# Minibinder design against NusB

The target is the bacterial transcription antitermination protein NusB.

Target sequence: MSRRKERELVFKVLFAHEFNPIPLSEQLEFLAEDVENKKRITPYVRKLASLCIEKKDEFDGRIKPKLINWDFERVAVVDRILLRMALAEFLYFEDIPPEVTIDEMIELGKKYGAPKSGRFINGILDSIFKDLKAEKKIKKSGRGLITKIK

Starting binder sequence: MDEEVERVIEQALELLAEALSDPGGRRLANFAIAALKLAKYVLENDGEDEGHGAALALAEEFVRKIRRRRKR

Backbone model:
Amino acid sequence: MSRRKERELVFKVLFAHEFNPIPLSEQLEFLAEDVENKKRITPYVRKLASLCIEKKDEFDGRIKPKLINWDFERVAVVDRILLRMALAEFLYFEDIPPEVTIDEMIELGKKYGAPKSGRFINGILDSIFKDLKAEKKIKKSGRGLITKIK
Amino acid sequence: MDEEVERVIEQALELLAEALSDPGGRRLANFAIAALKLAKYVLENDGEDEGHGAALALAEEFVRKIRRRRKR
Repeated sequence: MSRRKERELVFKVLFAHEFNPIPLSEQLEFLAEDVENKKRITPYVRKLASLCIEKKDEFDGRIKPKLINWDFERVAVVDRILLRMALAEFLYFEDIPPEVTIDEMIELGKKYGAPKSGRFINGILDSIFKDLKAEKKIKKSGRGLITKIK
Repeated sequence: MDEEVERVIEQALELLAEALSDPGGRRLANFAIAALKLAKYVLENDGEDEGHGAALALAEEFVRKIRRRRKR
């Protein structure tokens, strides 16, 4: 199973969770059942989904300063979820290049969000990544150091 | 979109009623409620087009998956 499909599953779980916070493990098992069951619930999927719920306030604290009017509640639900997923990958997944994270979240935004979600997500994530890099909070190793893809 | 979201709501309400009449149906009831909340989001956010399609598609997916689990 591709990492892209794993991100899509996490996105669906987090999107549904925003409206009806069923226990995360139950929601993962429910949504994963149709597509090669169980095998899609990898350590990556579990870790990413859990971080987005557990660290929600930390991630939102990094997103809010990047908004012009500080009206976080007006940011689309799709966009908020993708921004949190990206922050989780930036900070807690050493084997994922930040450029891959940004590109993949832009693609999900194009698929599930408004026509302008991709540009919005790109702009916010570029700014956050610059801050995290300057703060030396980006810890990447192995495959996470690959920067050839723009 | 009106017709599609109305169909999802009707299906999810039917599934919720069935789940609530079954002593072991609490988990399915929760998923039916999730589908209804997603459909509600579609109805309430007509001024900002932000994931209406994603919400409707996911609500339809919940309905389909609940039906599969009922077949047991």

Every structure and outcome here is a model's prediction of the interface, and none is a laboratory measurement.

## 1. E61K

Binder E61, on helix 3, forms a salt bridge with target K12, and this substitution reverses its charge. Predicted binding strength for the E61K mutant is far lower than for the parent, the best design so far, which at this point is the starting sequence.

The model cannot place the mutant on the target with confidence. A likely cause is that an attractive charge pair has become two lysines that repel each other. E61 stays.

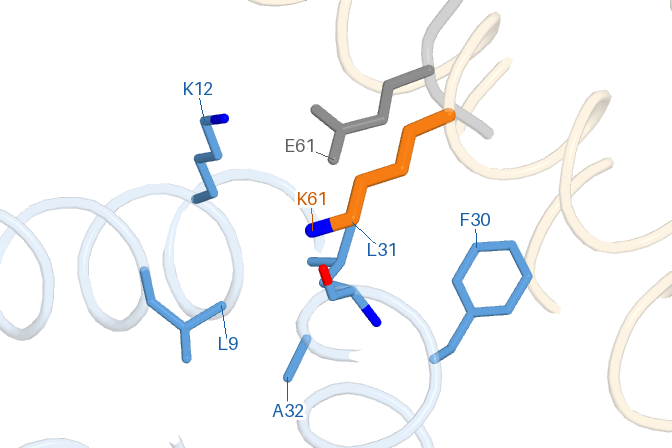
E61K laid onto the parent's pose near target K12, F30 and L31, with the old side chain in gray, the new one in orange and target residues in blue. Each close-up shows one of several predicted models, with close polar atoms joined by dashes; the description keeps to bonds found in a majority of the models.

## 2. A55E

Binder A55, on helix 3, rests against the ring of target F15. The modelled interaction made by the A55E mutant loses a great deal of strength against the parent.

No reliable bound arrangement emerges. Glutamate is larger than alanine and charged, and pressing it against an aromatic ring would probably strip away its water without supplying a polar partner. The substitution is dropped.

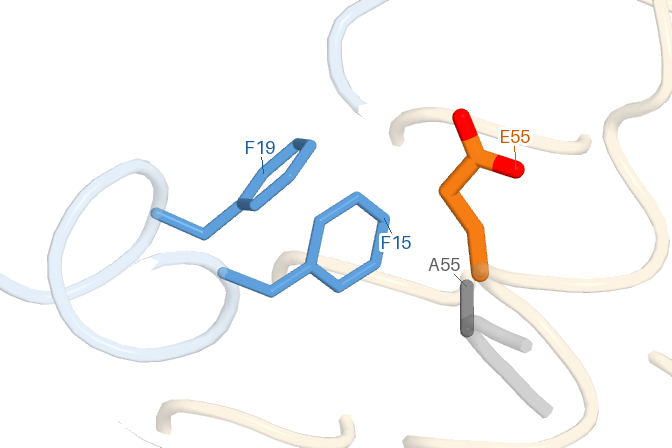
A55E with target F15 and F19.

## 3. E61I

This mutant puts a branched hydrocarbon in place of binder E61, the salt-bridge partner of target K12. According to the structural model, E61I decreases binding to the target.

The salt bridge is gone, and I61 only grazes target L31. The loss is milder than with lysine, which suggests that removing the attraction has a cost and that adding repulsion has a further one. The parent keeps its glutamate.

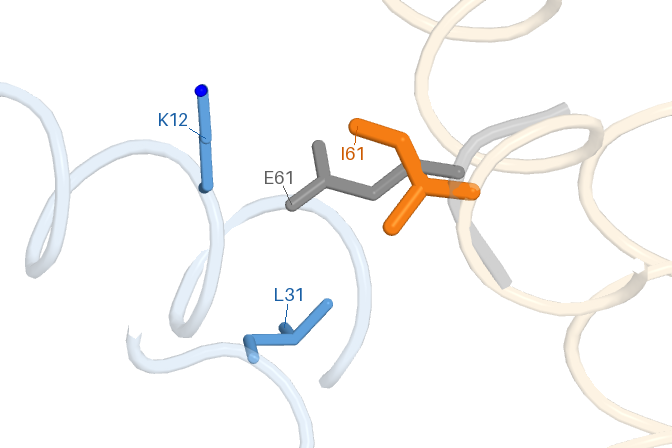
E61I with target K12 and L31.

## 4. I33P

Binder I33 lies in helix 2 and makes only glancing contact with target N20. Here I33P sharply lowers predicted binding.

The mutant has no dependable placement on the target. So faint a contact is unlikely to account for this, and the backbone is the more probable cause. Proline lacks the amide hydrogen that a helix needs, so it may distort the stretch carrying binder N30, F31 and A34. I33 is retained.

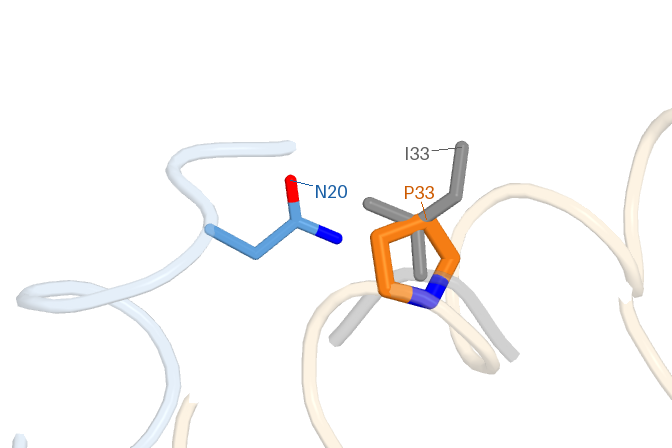
I33P with target N20.

## 5. A55L

Leucine replaces the small binder A55 that sits against target F15, keeping the position nonpolar. With A55L, the predicted association of this binder with the target deteriorates.

L55 still touches F15 and also reaches target Y112. Elsewhere, binder R69 gains a hydrogen bond to the backbone of target E29, while binder A34 loses contact with target N20. The extra bulk may shift how the helices sit, offsetting the added contact. A55 stays.

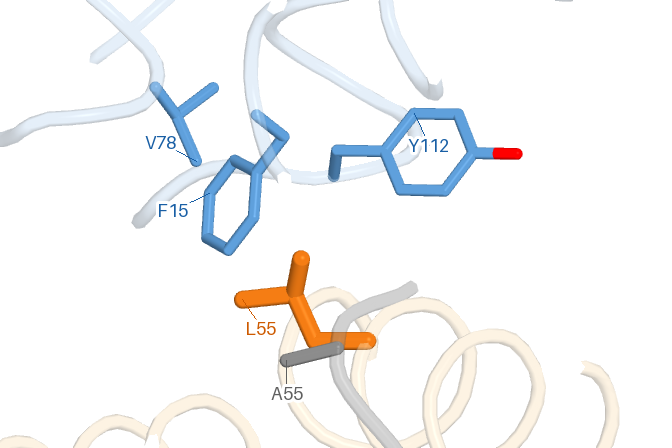
A55L with target F15, V78 and Y112, the parent binder laid onto the mutant's pose.

## 6. Y41P

Binder Y41, on helix 2, lays its ring against target F19. Binding strength for the Y41P mutant is predicted to be far below the parent's.

The model finds no convincing way to dock it. Proline both removes the aromatic ring and interrupts helical hydrogen bonding, and either could be responsible. The parent is unchanged.

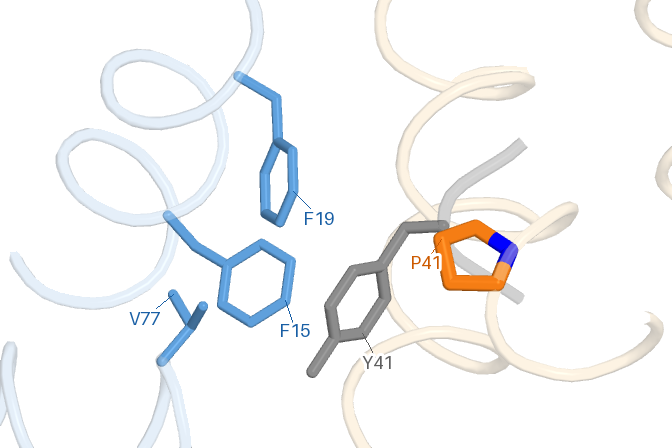
Y41P with target F15, F19 and V77.

## 7. I66E

Binder I66, on helix 3, contacts target F30, as do binder F31, F62, K65 and R69. The computed interaction made by the I66E mutant is much weaker than the parent's.

Its position on the target is uncertain. The likely problem resembles that of A55E: a carboxylate is a poor substitute for hydrocarbon beside a phenylalanine ring that the binder otherwise covers. I66 is kept.

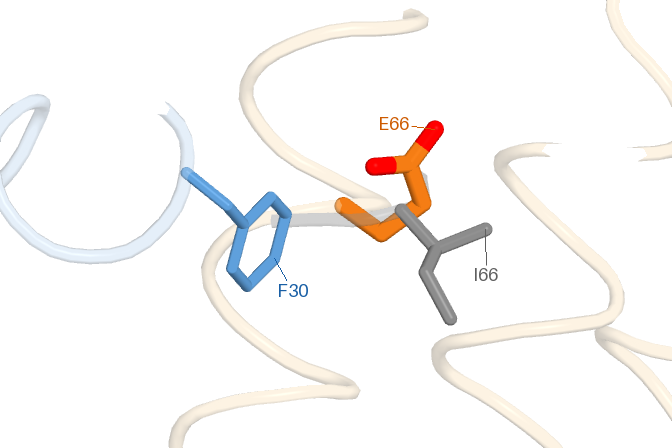
I66E with target F30.

## 8. A55T

Threonine adds a hydroxyl and a methyl group to binder A55, next to target F15. According to the structural model, A55T greatly decreases binding.

No trustworthy complex is predicted. Threonine branches close to the backbone, suits helices less well than alanine and brings a polar group to a nonpolar contact. Taken together, the substitutions at 55 suggest a tight site where bulk is costly and polar bulk more so. Alanine remains.

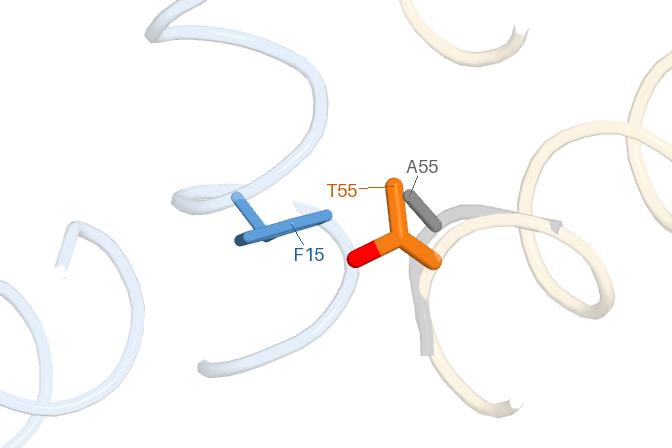
A55T laid onto the parent's pose beside target F15.

## 9. A34T

Binder A34, on helix 2, touches N20 in a target loop. Here A34T raises predicted binding by a large margin.

T34 keeps that contact, adds a hydrogen bond to N20 and reaches target A16. Binder R26 also gains a salt bridge with target E26, and binder F31 comes into contact with the same residue. Threonine probably suits this site because its methyl group can meet A16 while its hydroxyl has a polar partner, something F15 cannot offer at position 55. This mutant becomes the parent.

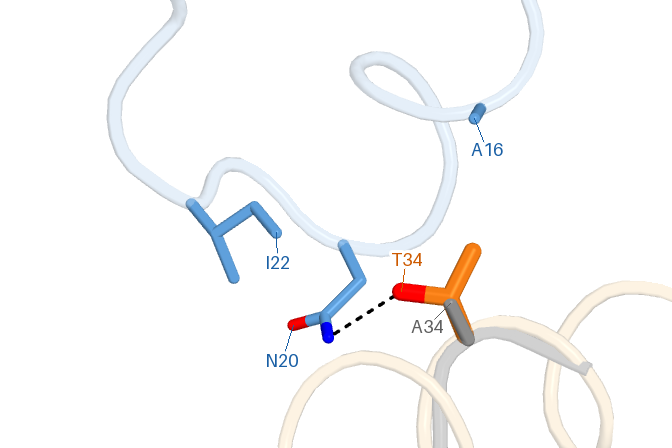
A34T with target A16, N20 and I22.

## 10. G51S

Binder G51, near the start of helix 3, only brushes target F15, V78 and Y112. With G51S, the modelled association with the target improves.

S51 sits against F15 and hydrogen-bonds to the backbone of target V77 and V78. Serine appears small enough to fit here while satisfying backbone groups that glycine leaves unused. The gain comes even though binder R26 and F31 lose their recent contacts with target E26. The parent now carries A34T+G51S.

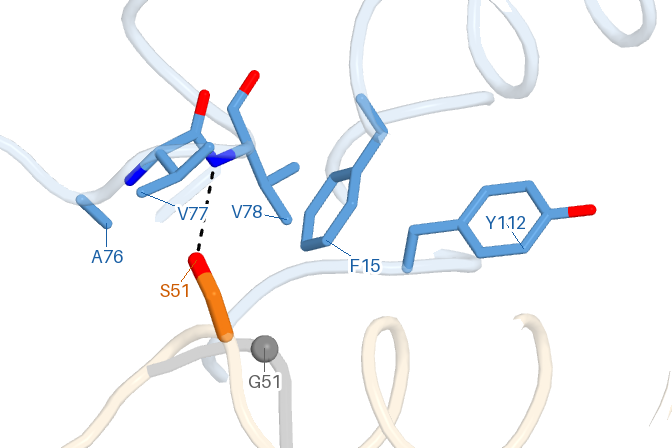
G51S with target F15, A76, V77, V78 and Y112.

## 11. R27K+F31Y

Both positions are on helix 2. Binder R27 lies against target E26 and forms a salt bridge with it, while binder F31 contacts target I22 and F30. Predicted binding strength for the R27K+F31Y mutant is about level with the parent's.

K27 still touches E26 but lacks the salt bridge. Y31 keeps the ring contacts and adds a hydrogen bond to the E26 backbone. Farther away, binder F62 picks up target Q27, and binder R69 loses its salt bridge with target E33. These changes may cancel, or each may matter little. Neither substitution is carried forward.

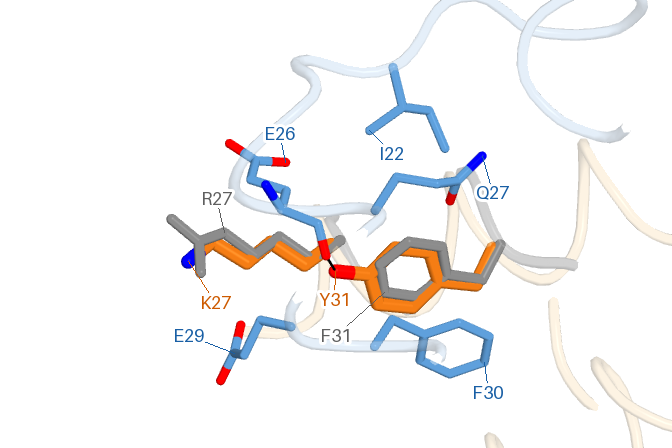
R27K+F31Y with target I22, E26, Q27, E29 and F30.

## 12. E61G+R69M

In the current parent, binder E61 touches target K12 and L31 and forms its salt bridge with K12. Binder R69, farther along helix 3, contacts target F30, hydrogen-bonds to the backbone of target E29 and pairs with target E33. The interaction made by the E61G+R69M mutant is predicted to lose strength against the parent.

G61 has no consistent contact with the target, and M69 retains only F30. Binder R27 also lets go of target E26. The loss of charge pairs is a plausible cause and agrees with the earlier results at 61, but the effect of R69M cannot be separated out. Both substitutions are dropped.

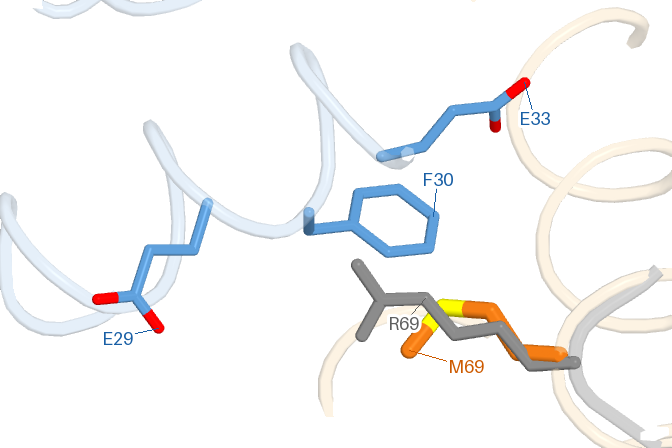
R69M, from the E61G+R69M mutant, with target E29, F30 and E33.

## 13. T34Q

Binder T34 contacts target A16 and N20 and hydrogen-bonds to N20; glutamine is also polar but has a longer reach. According to the structural model, T34Q decreases binding substantially.

Q34 hydrogen-bonds to the backbone of target A16 and N20 and to target Q27, and it touches N20 and target I22. Binder F31 gains contact with Q27, while binder K65 loses a hydrogen bond to the backbone of target E33. These contacts do not explain so large a drop. One possibility is that a long, flexible polar chain is costly to confine where compact threonine fits easily. T34 stays.

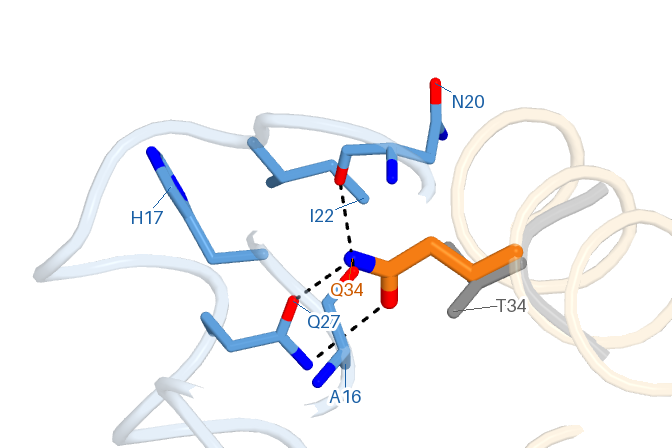
T34Q with target A16, H17, N20, I22 and Q27.

## 14. F31Y

This mutant adds a hydroxyl to binder F31, whose ring contacts target I22 and F30, and leaves binder R27 in place. Here F31Y keeps predicted binding roughly steady.

Y31 again preserves the ring contacts and hydrogen-bonds to the backbone of target E26, and binder R26 regains its salt bridge with that residue. The new hydrogen bond may simply replace one with water. Comparison with mutant 11 suggests that R27K also has little effect. The parent keeps F31.

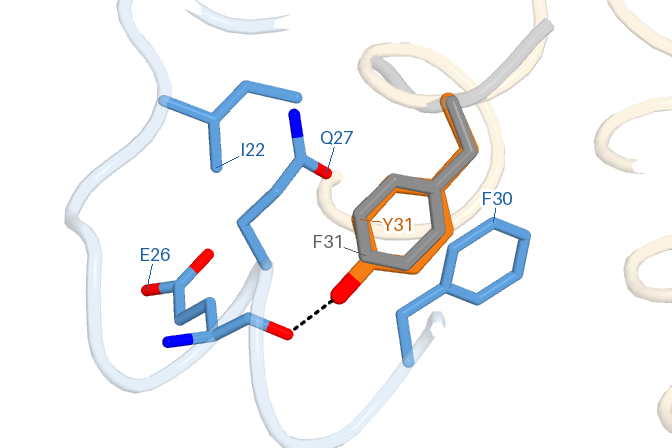
F31Y with target I22, E26, Q27 and F30.

## 15. Y41F+A54Y

Binder Y41, on helix 2, rests on target F19, and binder A54, on helix 3, touches target F15 and Y112. With Y41F+A54Y, the association with the target is predicted to improve.

F41 keeps F19 and adds target V77. Y54 keeps F15 and Y112 and extends to target F11. In the binder's loop, D49 now touches target A76 and hydrogen-bonds to the V77 backbone. Binder K37 loses contact with target N20, and binder K65 loses its hydrogen bond to the backbone of target E33.

Fuller coverage of the target's nonpolar and aromatic surface is the likely benefit, although neither substitution is tested alone and so neither can take the credit. Both enter the parent.

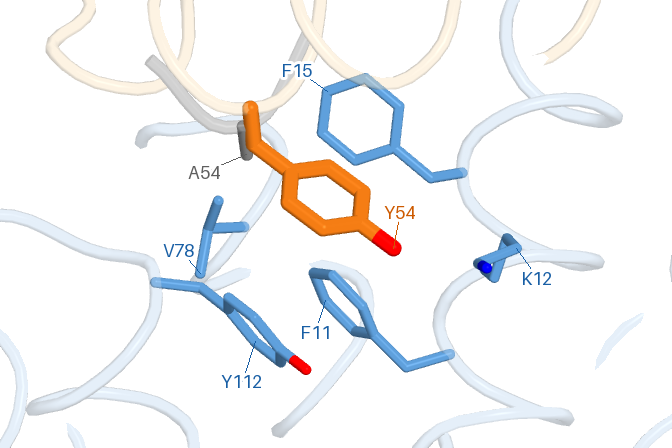
A54Y, from the Y41F+A54Y mutant, with target F11, K12, F15, V78 and Y112.

## 16. N30P+K37N

On helix 2, binder N30 makes a backbone hydrogen bond to target N20 and touches target I22, while binder K37 lies against target F19. Computed binding strength for the N30P+K37N mutant is about the same as for the parent.

P30 preserves the contacts of N30, and N37 stays on F19 while adding a hydrogen bond to its backbone. Binder R69 gains a hydrogen bond to the backbone of target F30, but binder R27 loses target E26 and binder T34 no longer sits snugly against N20. Proline may be tolerated at 30, unlike at 33 or 41, because it lies nearer the start of the helix, though K37N could be masking a cost. The parent is retained.

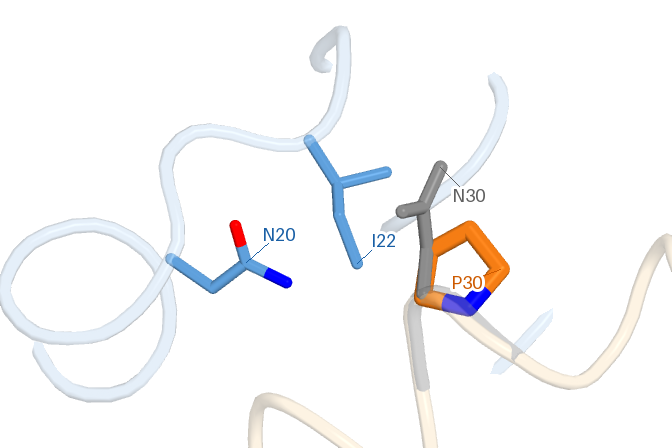
N30P, from the N30P+K37N mutant, with target N20 and I22.

## Final design

The best design is mutant 15, which carries A34T+Y41F+G51S+A54Y. It has a confidently modelled interface and is predicted to bind far better than the starting design.

Final binder sequence: MDEEVERVIEQALELLAEALSDPGGRRLANFAITALKLAKFVLENDGEDESHGYALALAEEFVRKIRRRRKR

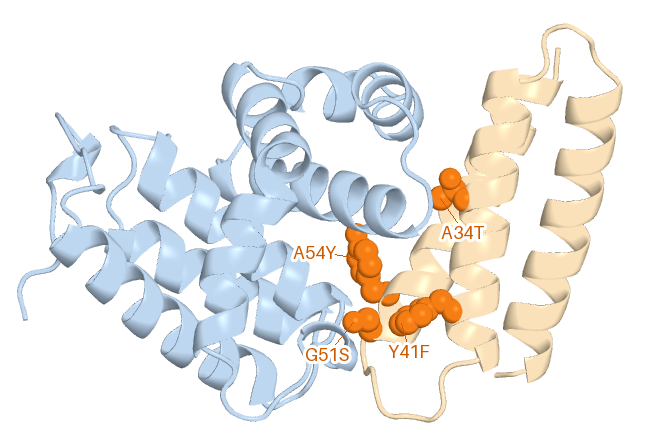
The final complex, with the target in pale blue, the binder in pale orange and side chains that differ from the start as orange spheres.

## What the predictions favor against NusB

The predictions favor nonpolar cover for the target's aromatic residues. Binder L38, F41, Y54, A55 and L58 cover the patch formed by target F11, F15, F19 and Y112, with the rings at 41 and 54 supported as a pair. Binder F31, F62 and I66 gather around target F30, and tyrosine serves about as well as phenylalanine at 31. Position 55 does best as alanine among the residues tried.

Small hydroxyl side chains are favored where the target offers a nearby partner: threonine at binder 34 for target N20, and serine at binder 51 for the backbone of target V77 and V78. Binder 61 prefers glutamate opposite target K12. The salt bridges to target E26 and E33 come and go between models and appear less important.

The predictions argue against lysine or isoleucine at 61, glutamate at 55 or 66, other larger residues at 55, glutamine at 34, and proline at 33 or 41. Added contacts alone are a poor guide, since A55L and T34Q both reach more of the target and are both predicted to bind less well.